The target is an RNA polymerase ECF-type sigma factor from Bacillales, and the sequence shown may be one domain of it. Sigma factors guide RNA polymerase to the promoters where transcription begins.

Target sequence: MKEENVKPWLFRMRQGEEEAFQEVYRATRTYAYNLIYFLAPHKQDVDDMMSEVYVELIRSIDRYDVEQPFIPWFNGLIVRQVRNWNRSIWRRFRLLERVKEKGYEAPVAGMEDKLGAISDELEVIPAVEKLSFKLKEIVVLRYYQNCSLEEIAAILQIPLGTVKSRHHLAMKKLREHFEHRINPEEASFHVH

The binder is a minibinder of 94 residues, built from three helices.

Starting design: DEEIKRFRRRVEREIAKGYLQLADFVEALKESPPSEAIKELAALGSRIGFKLLKSLKSMAKNADELTEESLDEYARQHDKYIEEFRAAKAEVER

In silico complex, binder last:
């Protein structure tokens, strides 16, 4: 997705032109889907999160400063919607946990039965999925969206020092994950 | 008051979902040489998509004035538009 493919339509979209919205959607949909997909803890929610993003785009486009790059602004919008979605799911999980505590069933022993079914699956759940959301958003923006740490700080509206420390911790956790599952990877990381 | 906000967000999500699905469908039709029936279906999909976007814009503009009754009307109108498209699509697929 390129700024030049989106910016011509943003002013017209603010004026309420439906065709402009279609062009913005066309230019952004794959980008938004991929970012949401990597951020979402439950992949079945991605389509609903896409809907939430574009509702919020409609609501908030008047607040977008046309003198600023759209893509960083849109990244921040996406991450905030995914974060809000996850917070809503977490609240719902706490309610379900109260119900399940009364109807508690089997312990974790059922995971051993799944090891046989997983042994033929060469696909490993990405180590990124095991990261907390605060660490995951740093990694996804850095390596999937190719954002600099400075850009990530602006997108997430947090201090650059916080971004650097979360990035360092995320890399440490990823390195530990790979050392446990496959041969140790290179100990040196490049921030690049 | 929180119930109305949750109901509004659910209705908005469903309308946006319908729009995104129609927009994706119309875009996919442009990748193949379509029959006349498929061209008419794509035109219908675009028209319904515009109506769904108009509903989303209206809901955003009037967010503080939305009631359970007005949200029900937005939801009913959405369902009617989606059923109109589904019926047309089923007819083309026969």
């Amino acid at each position: 997705m390129k700024e030049e493919n989106v910016k011509p339509w943003l002013f017209r979209m603010r004026q309420g032109e439906e065709e402009a919205f279609q062009e913005v959607y066309r230019a952004t949909r794959t980008y938004a889907y991929n970012l949401i997909y990597f951020l979402a803890p439950h992949k079945q929610d991605v389509d609903d999160m896409m809907s939430e993003v574009y509702v919020e785009l409609i609501r908030s486009i008047d607040r977008y400063d046309v003198e600023q790059p759209f893509i960083p602004w849109f990244n921040g919008l996406i991450v905030r919607q995914v974060r809000n979605w996850n917070r809503s799911i977490w609240r719902r999980f706490r309610l379900l946990e109260r119900v399940k505590e009364k109807g508690y069933e089997a312990p974790v022993a059922g995971m051993e039965d799944k090891l046989g079914a997983i042994s033929d699956e060469l696909e490993v759940i990405p180590a990124v999925e095991k990261l907390s959301f605060k660490l995951k958003e740093i990694v996804v923006l850095r390596y999937y969206q190719n954002c600099s740490l400075e850009e990530i700080a602006a997108i997430l509206q947090i201090p650059l020092g916080t971004v650097k420390s979360r990035h360092h911790l995320a890399m440490k956790k990823l390195r530990e994950h790979f050392e446990h599952r496959i041969n140790p990877e290179e100990a040196s990381f490049h921030v690049h | 008051d929180e119930e109305i906000k949750r109901f509004r967000r659910r209705v908005e999500r469903e309308i946006a979902k319908g729009y995104l699905q129609l927009a994706d469908f119309v875009e996919a039709l442009k990748e193949s040489p379509p029959s006349e029936a498929i061209k008419e279906l794509a035109a219908l999909g675009s028209r319904i998509g515009f109506k769904l976007l108009k509903s989303l814009k209206s809901m955003a503009k009037n967010a503080d004035e939305l009631t359970e009754e007005s949200l029900d009307e937005y939801a009913r109108q959405h369902d009617k538009y989606i059923e109109e498209f589904r019926a047309a699509k089923a007819e083309v697929e026969r």

Every structure here is a computed model, and every shift in binding is a forecast, not a laboratory result.

In the starting model, helix 1 of the binder does most of the work. Its L20 sits in a pocket lined by target residues Y25, M50 and Y54, while A23 and D24 also meet Y25. Charged residues surround this greasy centre: binder E12 pairs with target R59, R13 with E52, K17 with D48, D24 with R29, and E27 with R26. Helix 2 adds F50, L53 and L56, which lie against target E18, E19, F21 and I58. Two binder residues look less comfortable, since R8 and K30 sit near target residues of their own charge, R59 and R26.

Trial 1 applies R13H/K30W to the starting design. R13, on helix 1, rests against target D48 and forms a salt bridge with E52; K30, further along the helix, sits near the like-charged R26. What happens when one charge pair is altered and one awkward charge is removed?

Result: The mutant ranks worse, so the starting design remains the current lead. The model gives no trustworthy placement for H13 or W30, so new contacts can't be read. A likely reason is that histidine, smaller and mostly uncharged, is a weaker partner for acidic E52 than arginine is.

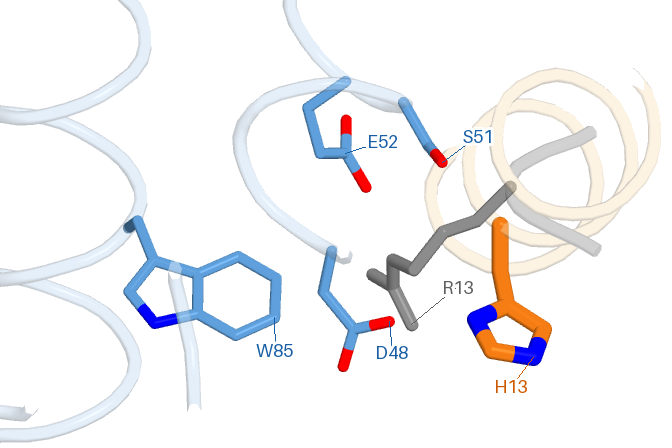
R13H beside target residues D48, S51, E52 and W85, with the old side chain in gray, the new one in orange and the target in blue. Each close-up shows one of several predicted models, with close polar atoms joined by dashes; the text goes by what most predictions agree on, which may be fewer bonds.

Trial 2 applies E14F/I82L, again to the starting design. E14 is on helix 1 and I82 on helix 3, and neither holds a steady contact with the target. Can mutations at two such idle positions matter?

Result: The pair is predicted to boost binding, and it becomes the current lead. F14 now lies against target E101, L82 still touches nothing, and the binder shifts its pose. The gain may come from the broad nonpolar surface F14 adds at the edge of the interface, though the two mutations were not separated.

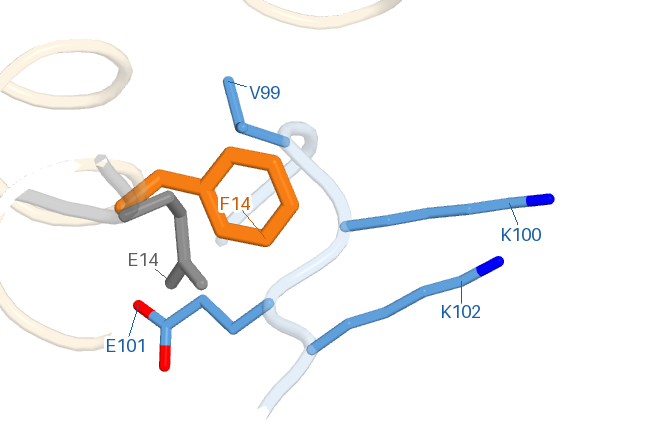
E14F near target residues V99, K100, E101 and K102.

Trial 3 adds F7Y/A23N to the current lead. F7 has no steady target contact, while A23, in the middle of helix 1, lies against target Y25. How does a polar side chain fare at position 23?

Result: The modelled interaction gets far weaker, and the lead stands. Neither new residue has a reliable placement. Asparagine probably suits the space beside aromatic Y25 poorly because it is polar, but F7Y may share the blame.

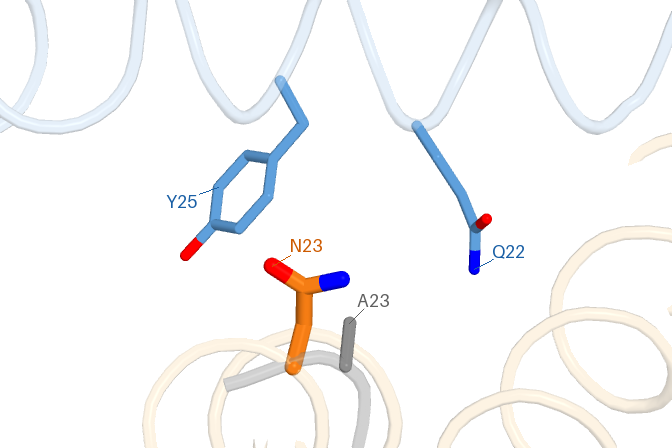
A23N beside target residues Q22 and Y25.

Trial 4 adds E12N/K17P to the current lead. Both sites are on helix 1: E12 touches target V55 and pairs with R59, and K17 pairs with D48. Does the interface survive without these two charges?

Result: This double mutant ranks far worse and is dropped. The model can't place N12 or P17 with confidence. Besides the lost charges, proline tends to break a helix, and this is the helix that carries most of the interface.

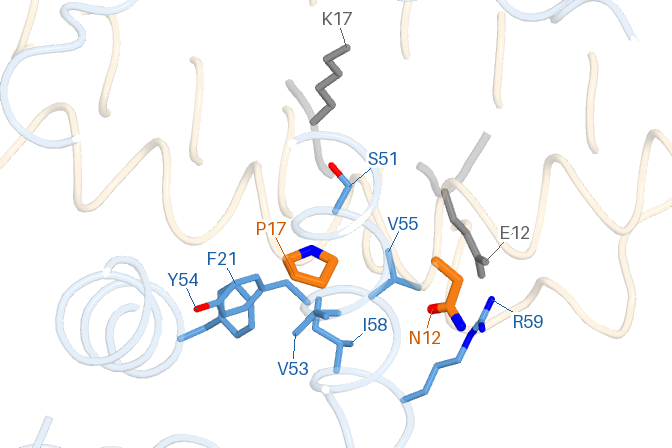
K17P and E12N near target residues S51, V55 and R59.

Trial 5 adds E12Y/E27Y to the current lead. E12 holds V55 and R59 as before, and E27, later on helix 1, rests against target R26 and forms a salt bridge with it. Can tyrosine replace glutamate at both places?

Result: Binding is predicted to diminish sharply, so the lead is unchanged. No dependable pose emerges for either tyrosine. The plainest inference is that the two target arginines lose their acidic partners, which a neutral ring can't fully replace.

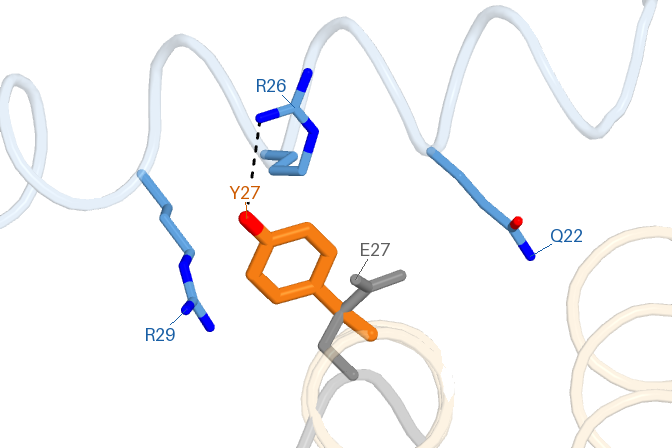
E27Y near target residues Q22, R26 and R29.

Trial 6 adds E12D/L20Y to the current lead. E12D keeps the negative charge facing R59 but shortens the side chain. L20 fills the pocket formed by target Y25, M50 and Y54. Is the same charge, plus a larger ring in the pocket, good enough?

Result: The pair ranks far worse, and the lead holds. Again, the new side chains have no placement worth trusting. Aspartate may reach R59 less well, and tyrosine brings both bulk and a polar group to a mostly greasy pocket; the trial can't say which matters more.

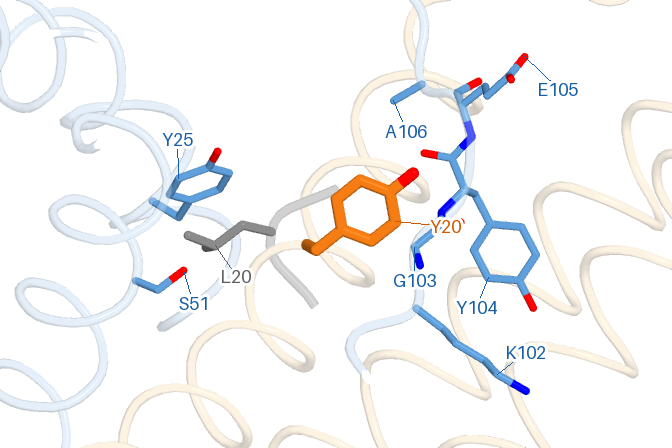
L20Y near target residues Y25, S51 and Y104.

Trial 7 adds E12Y/Y19V to the current lead. E12 again starts with V55 and R59, and Y19, on helix 1, lies against target F21. Would a small, greasy valine serve as well there?

Result: The modelled interaction gets weaker, and the mutations are not kept. V19 still meets F21, but Y12 has no steady contact, and L56 loses I58 as the pose shifts. A new salt bridge from K30 to target E23 doesn't make up for this. Losing the charge opposite R59 is a likely cause.

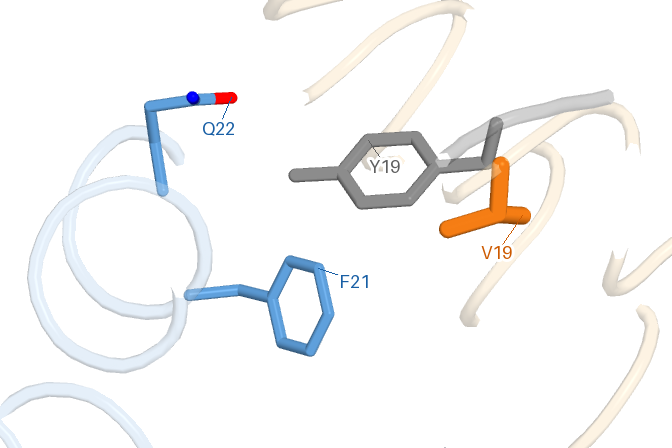
Y19V beside target residues F21 and Q22.

Trial 8 adds F14M/L56Q to the current lead. F14, carried in from trial 2, touches target E101, and L56, on helix 2, rests against I58. What follows when the ring becomes a flexible chain and the leucine turns polar?

Result: The double mutant ranks worse, leaving the lead in place. M14 has no steady contact, and Q56 moves from I58 to V55. Polar glutamine is probably a poor match for these nonpolar neighbours, but the loss of F14's contact is an equally open explanation.

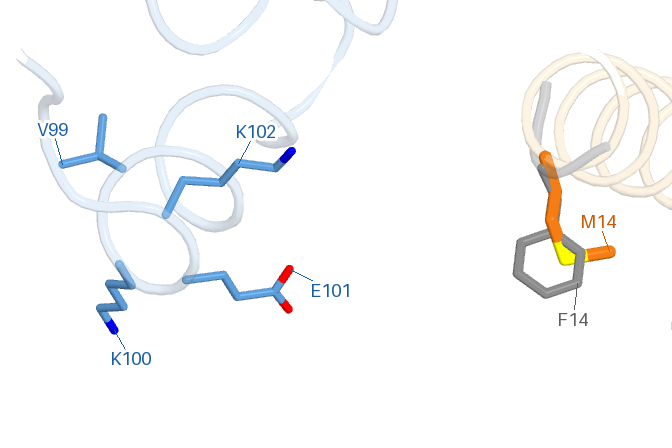
F14M near target residues V99, K100, E101 and K102.

Trial 9 adds L53S/D79E to the current lead. L53, on helix 2, lies against target F21; D79, on helix 3, touches nothing steadily. How much depends on one leucine?

Result: Predicted binding falls by a wide margin, and the lead stays. The model yields no firm position for S53 or E79. Serine is small and polar, so it likely leaves F21 poorly covered. D79E keeps its charge away from the interface and looks the less likely cause, though it was not tested alone.

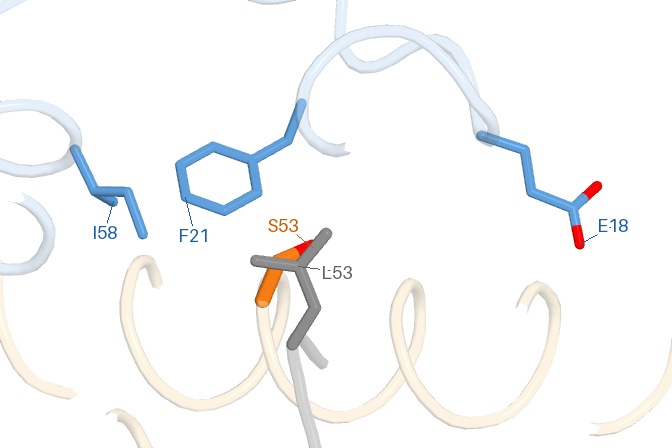
L53S near target residues E18, F21 and I58.

Trial 10 adds L20M/F50D to the current lead. L20 occupies its pocket of Y25, M50 and Y54, and F50, on helix 2, rests against target E18. Can methionine stand in for leucine while an acid replaces the ring?

Result: The mutant ranks worse, so nothing carries forward. M20 keeps Y25 and M50 but swaps Y54 for S51. D50 gains a hydrogen bond to Q22, yet it still lies against E18, and two negative charges side by side are probably unfavourable.

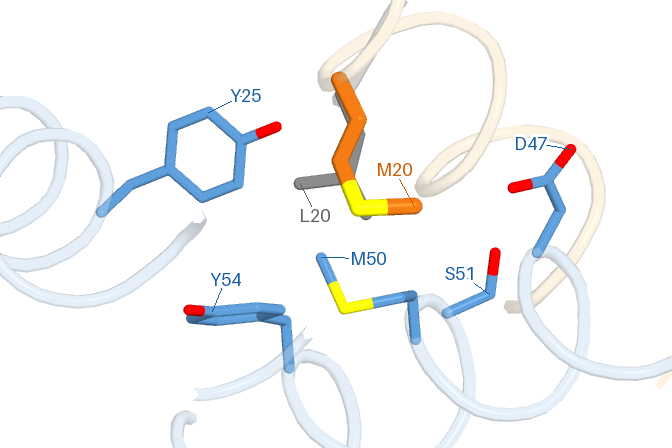
L20M in the pocket of target residues Y25, M50, S51 and Y54.

Trial 11 adds E83R/F85I to the current lead. Both sites are on helix 3, and neither has a steady contact with the target. Does reversing a charge out here, or trimming a ring, change anything?

Result: The predicted binding is about the same, and the lead is kept. R83 and I85 still touch nothing steadily. Small rearrangements elsewhere, such as K17 meeting target Y104 while R13 loses its contact with the side of E52, bring no net change. Positions this far from the contacts are likely to have little influence.

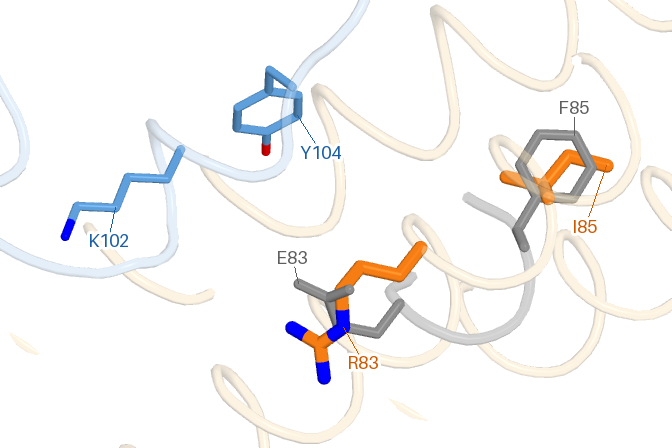
F85I and E83R near target residues K102 and Y104.

Trial 12 adds E12K/L20F to the current lead. E12 still pairs with R59 and touches V55, and L20 still fills its pocket. What do a reversed charge and a larger, fully nonpolar ring do?

Result: The modelled interaction becomes much weaker, and the lead is unchanged. Neither K12 nor F20 can be placed reliably. Lysine would put a positive charge opposite positive R59, a probable source of repulsion, but F20 can't be cleared.

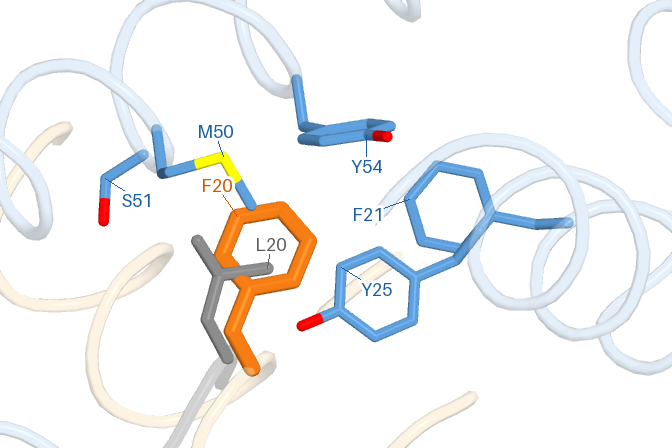
L20F near target residues F21, Y25, M50, S51 and Y54.

Trial 13 adds F7L/A23F to the current lead. F7 has no steady contact, and A23 touches only Y25. Is there room for a large ring at position 23?

Result: The pair is predicted to boost binding and becomes the current lead. F23 reaches Q22, Y25 and R26, although L20 loses its touch on Y54 as the pose shifts. A large aromatic side chain probably covers Y25 better than alanine does. L7 still touches nothing, but its share is untested.

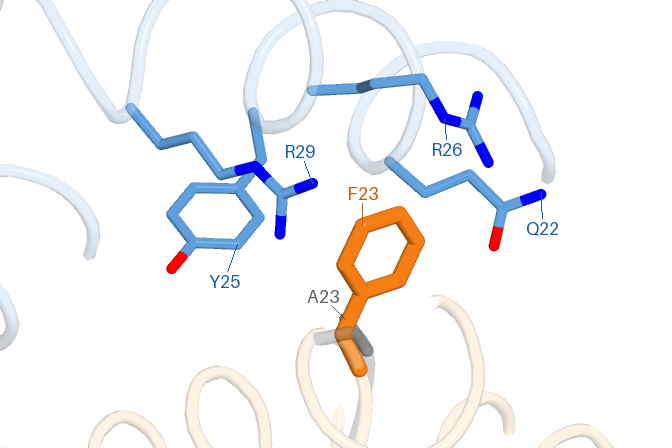
A23F near target residues Q22, Y25, R26 and R29.

Trial 14 adds R10E/Y19M to the current lead. R10, on helix 1, has no steady contact, and Y19 lies against F21. What happens when a basic residue turns acidic and a ring becomes a flexible chain?

Result: This variant ranks better and takes over as the current lead. E10 now rests against target V99, and M19 keeps F21. L20 regains Y54 but gives up M50, while F23 gains F21 and gives up R26. The contacts don't single out a cause, and the two mutations can't be told apart.

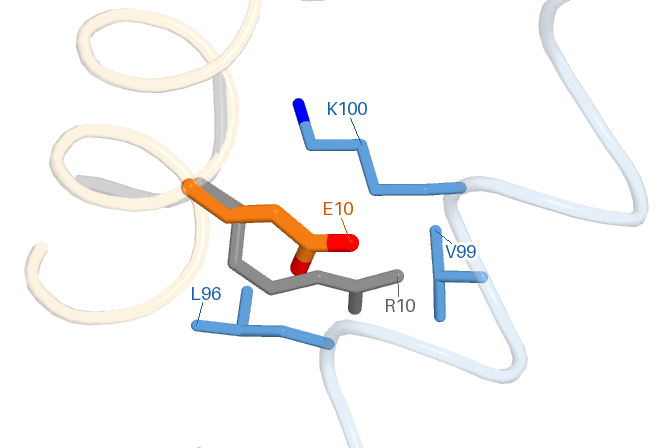
R10E near target residues L96, V99 and K100.

Trial 15 adds L20F/V26K to the current lead. L20 now meets Y25 and Y54, and V26, on helix 1, only grazes Q22. Does phenylalanine fit the pocket in this newer setting?

Result: Binding is predicted to diminish greatly, and the lead survives. Yet F20 touches F21, Y25, S51 and Y54, and K26 forms a hydrogen bond to Q22. E27 loses R29, but overall the contacts don't explain so large a drop. More neighbours do not guarantee a better rank.

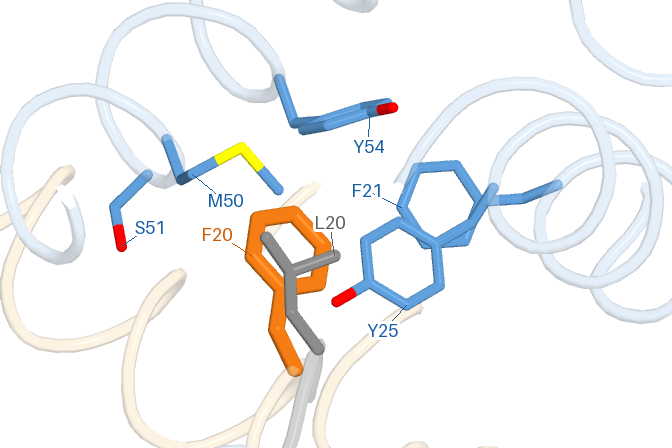
L20F near target residues F21, Y25, M50, S51 and Y54.

Trial 16 adds E12K/L53Y to the current lead. E12 holds V55 and R59, and L53 now lies against both F21 and I58. Could a tyrosine on helix 2 offset a reversed charge on helix 1?

Result: The double mutant ranks worse and is set aside. Y53 keeps F21 and I58 and adds target M13, while K12 keeps V55 but loses the salt bridge. The likeliest cost is the positive charge now near R59, though L53Y isn't excluded.

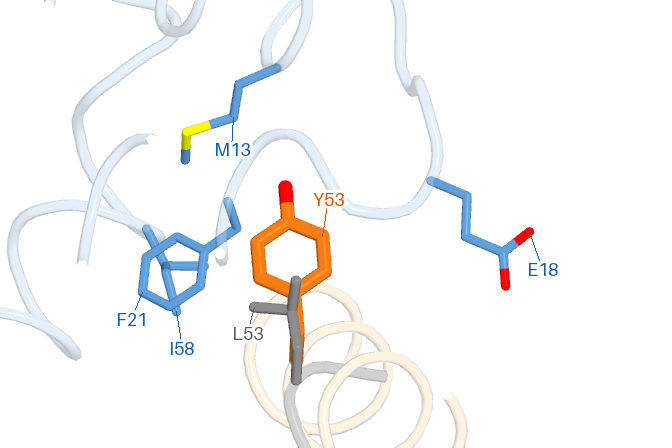
L53Y near target residues M13, E18, F21 and I58.

Trial 17 adds R6K/A28G to the current lead. R6, near the start of helix 1, sits close to the like-charged target R91, and A28 has only a marginal contact with K114. Do such lightly engaged positions matter?

Result: The predicted strength barely moves, and the lead is retained. K6 and G28 have no steady contact, while E10 picks up L95. With so little contact to lose at either site, a flat result is unsurprising.

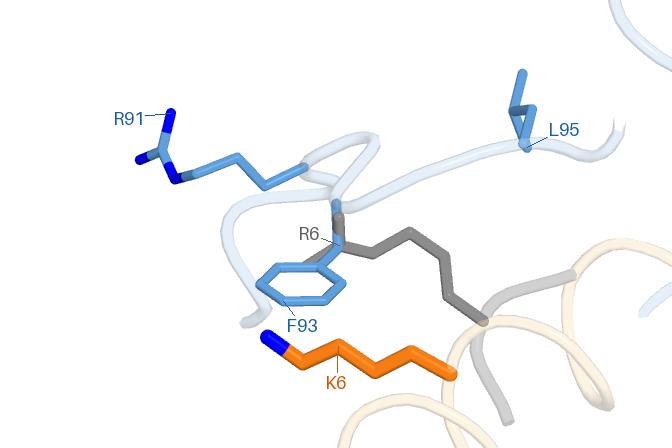
R6K near target residues R91, F93 and L95.

The overall best is therefore the lead from trial 14: the starting design with E14F/I82L/F7L/A23F/R10E/Y19M. It is predicted to bind far better than the starting design, and its modelled interface is confident.

Final design: DEEIKRLRREVERFIAKGMLQLFDFVEALKESPPSEAIKELAALGSRIGFKLLKSLKSMAKNADELTEESLDEYARQHDKYLEEFRAAKAEVER

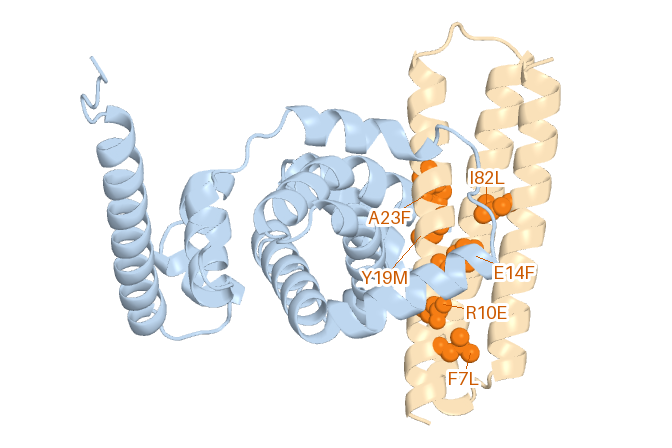
The whole final complex, with the target in pale blue, the binder in pale orange and the side chains that differ from the start as orange spheres.

What does this target want from a binder? The predictions favor a helix with a greasy stripe flanked by well-matched charges. At the centre, L20 sits against Y25 and Y54; tyrosine, phenylalanine and methionine there all rank worse, always alongside a second mutation. Position 23 appears to want a large aromatic side chain against Y25, since the phenylalanine pair gains where the asparagine pair loses. Position 19 accepts methionine beside F21 in a winning pair. On helix 2, positions 53 and 56 seem best as leucine against F21 and I58, and position 50 as phenylalanine.

The charges need the right sign. Predictions favor glutamate at position 12, facing R59: asparagine, aspartate, tyrosine and lysine all appear only in losing pairs. They also favor keeping R13 by E52, K17 by D48 and E27 by R26. D24, which pairs with R29, was never changed, so its value is inferred from its contacts alone.

At the rim, phenylalanine at position 14 and glutamate at position 10 both arrive in winning pairs, the latter beside V99. The changes at positions 6, 28, 83 and 85 make little difference in the pairs tried.

What to avoid, on these predictions, is a proline within helix 1, a polar residue in the greasy stripe, or a positive charge facing R59. Because every trial joins two mutations, each lesson about a single position remains a strong hint at most, and testing the changes one at a time would sharpen it.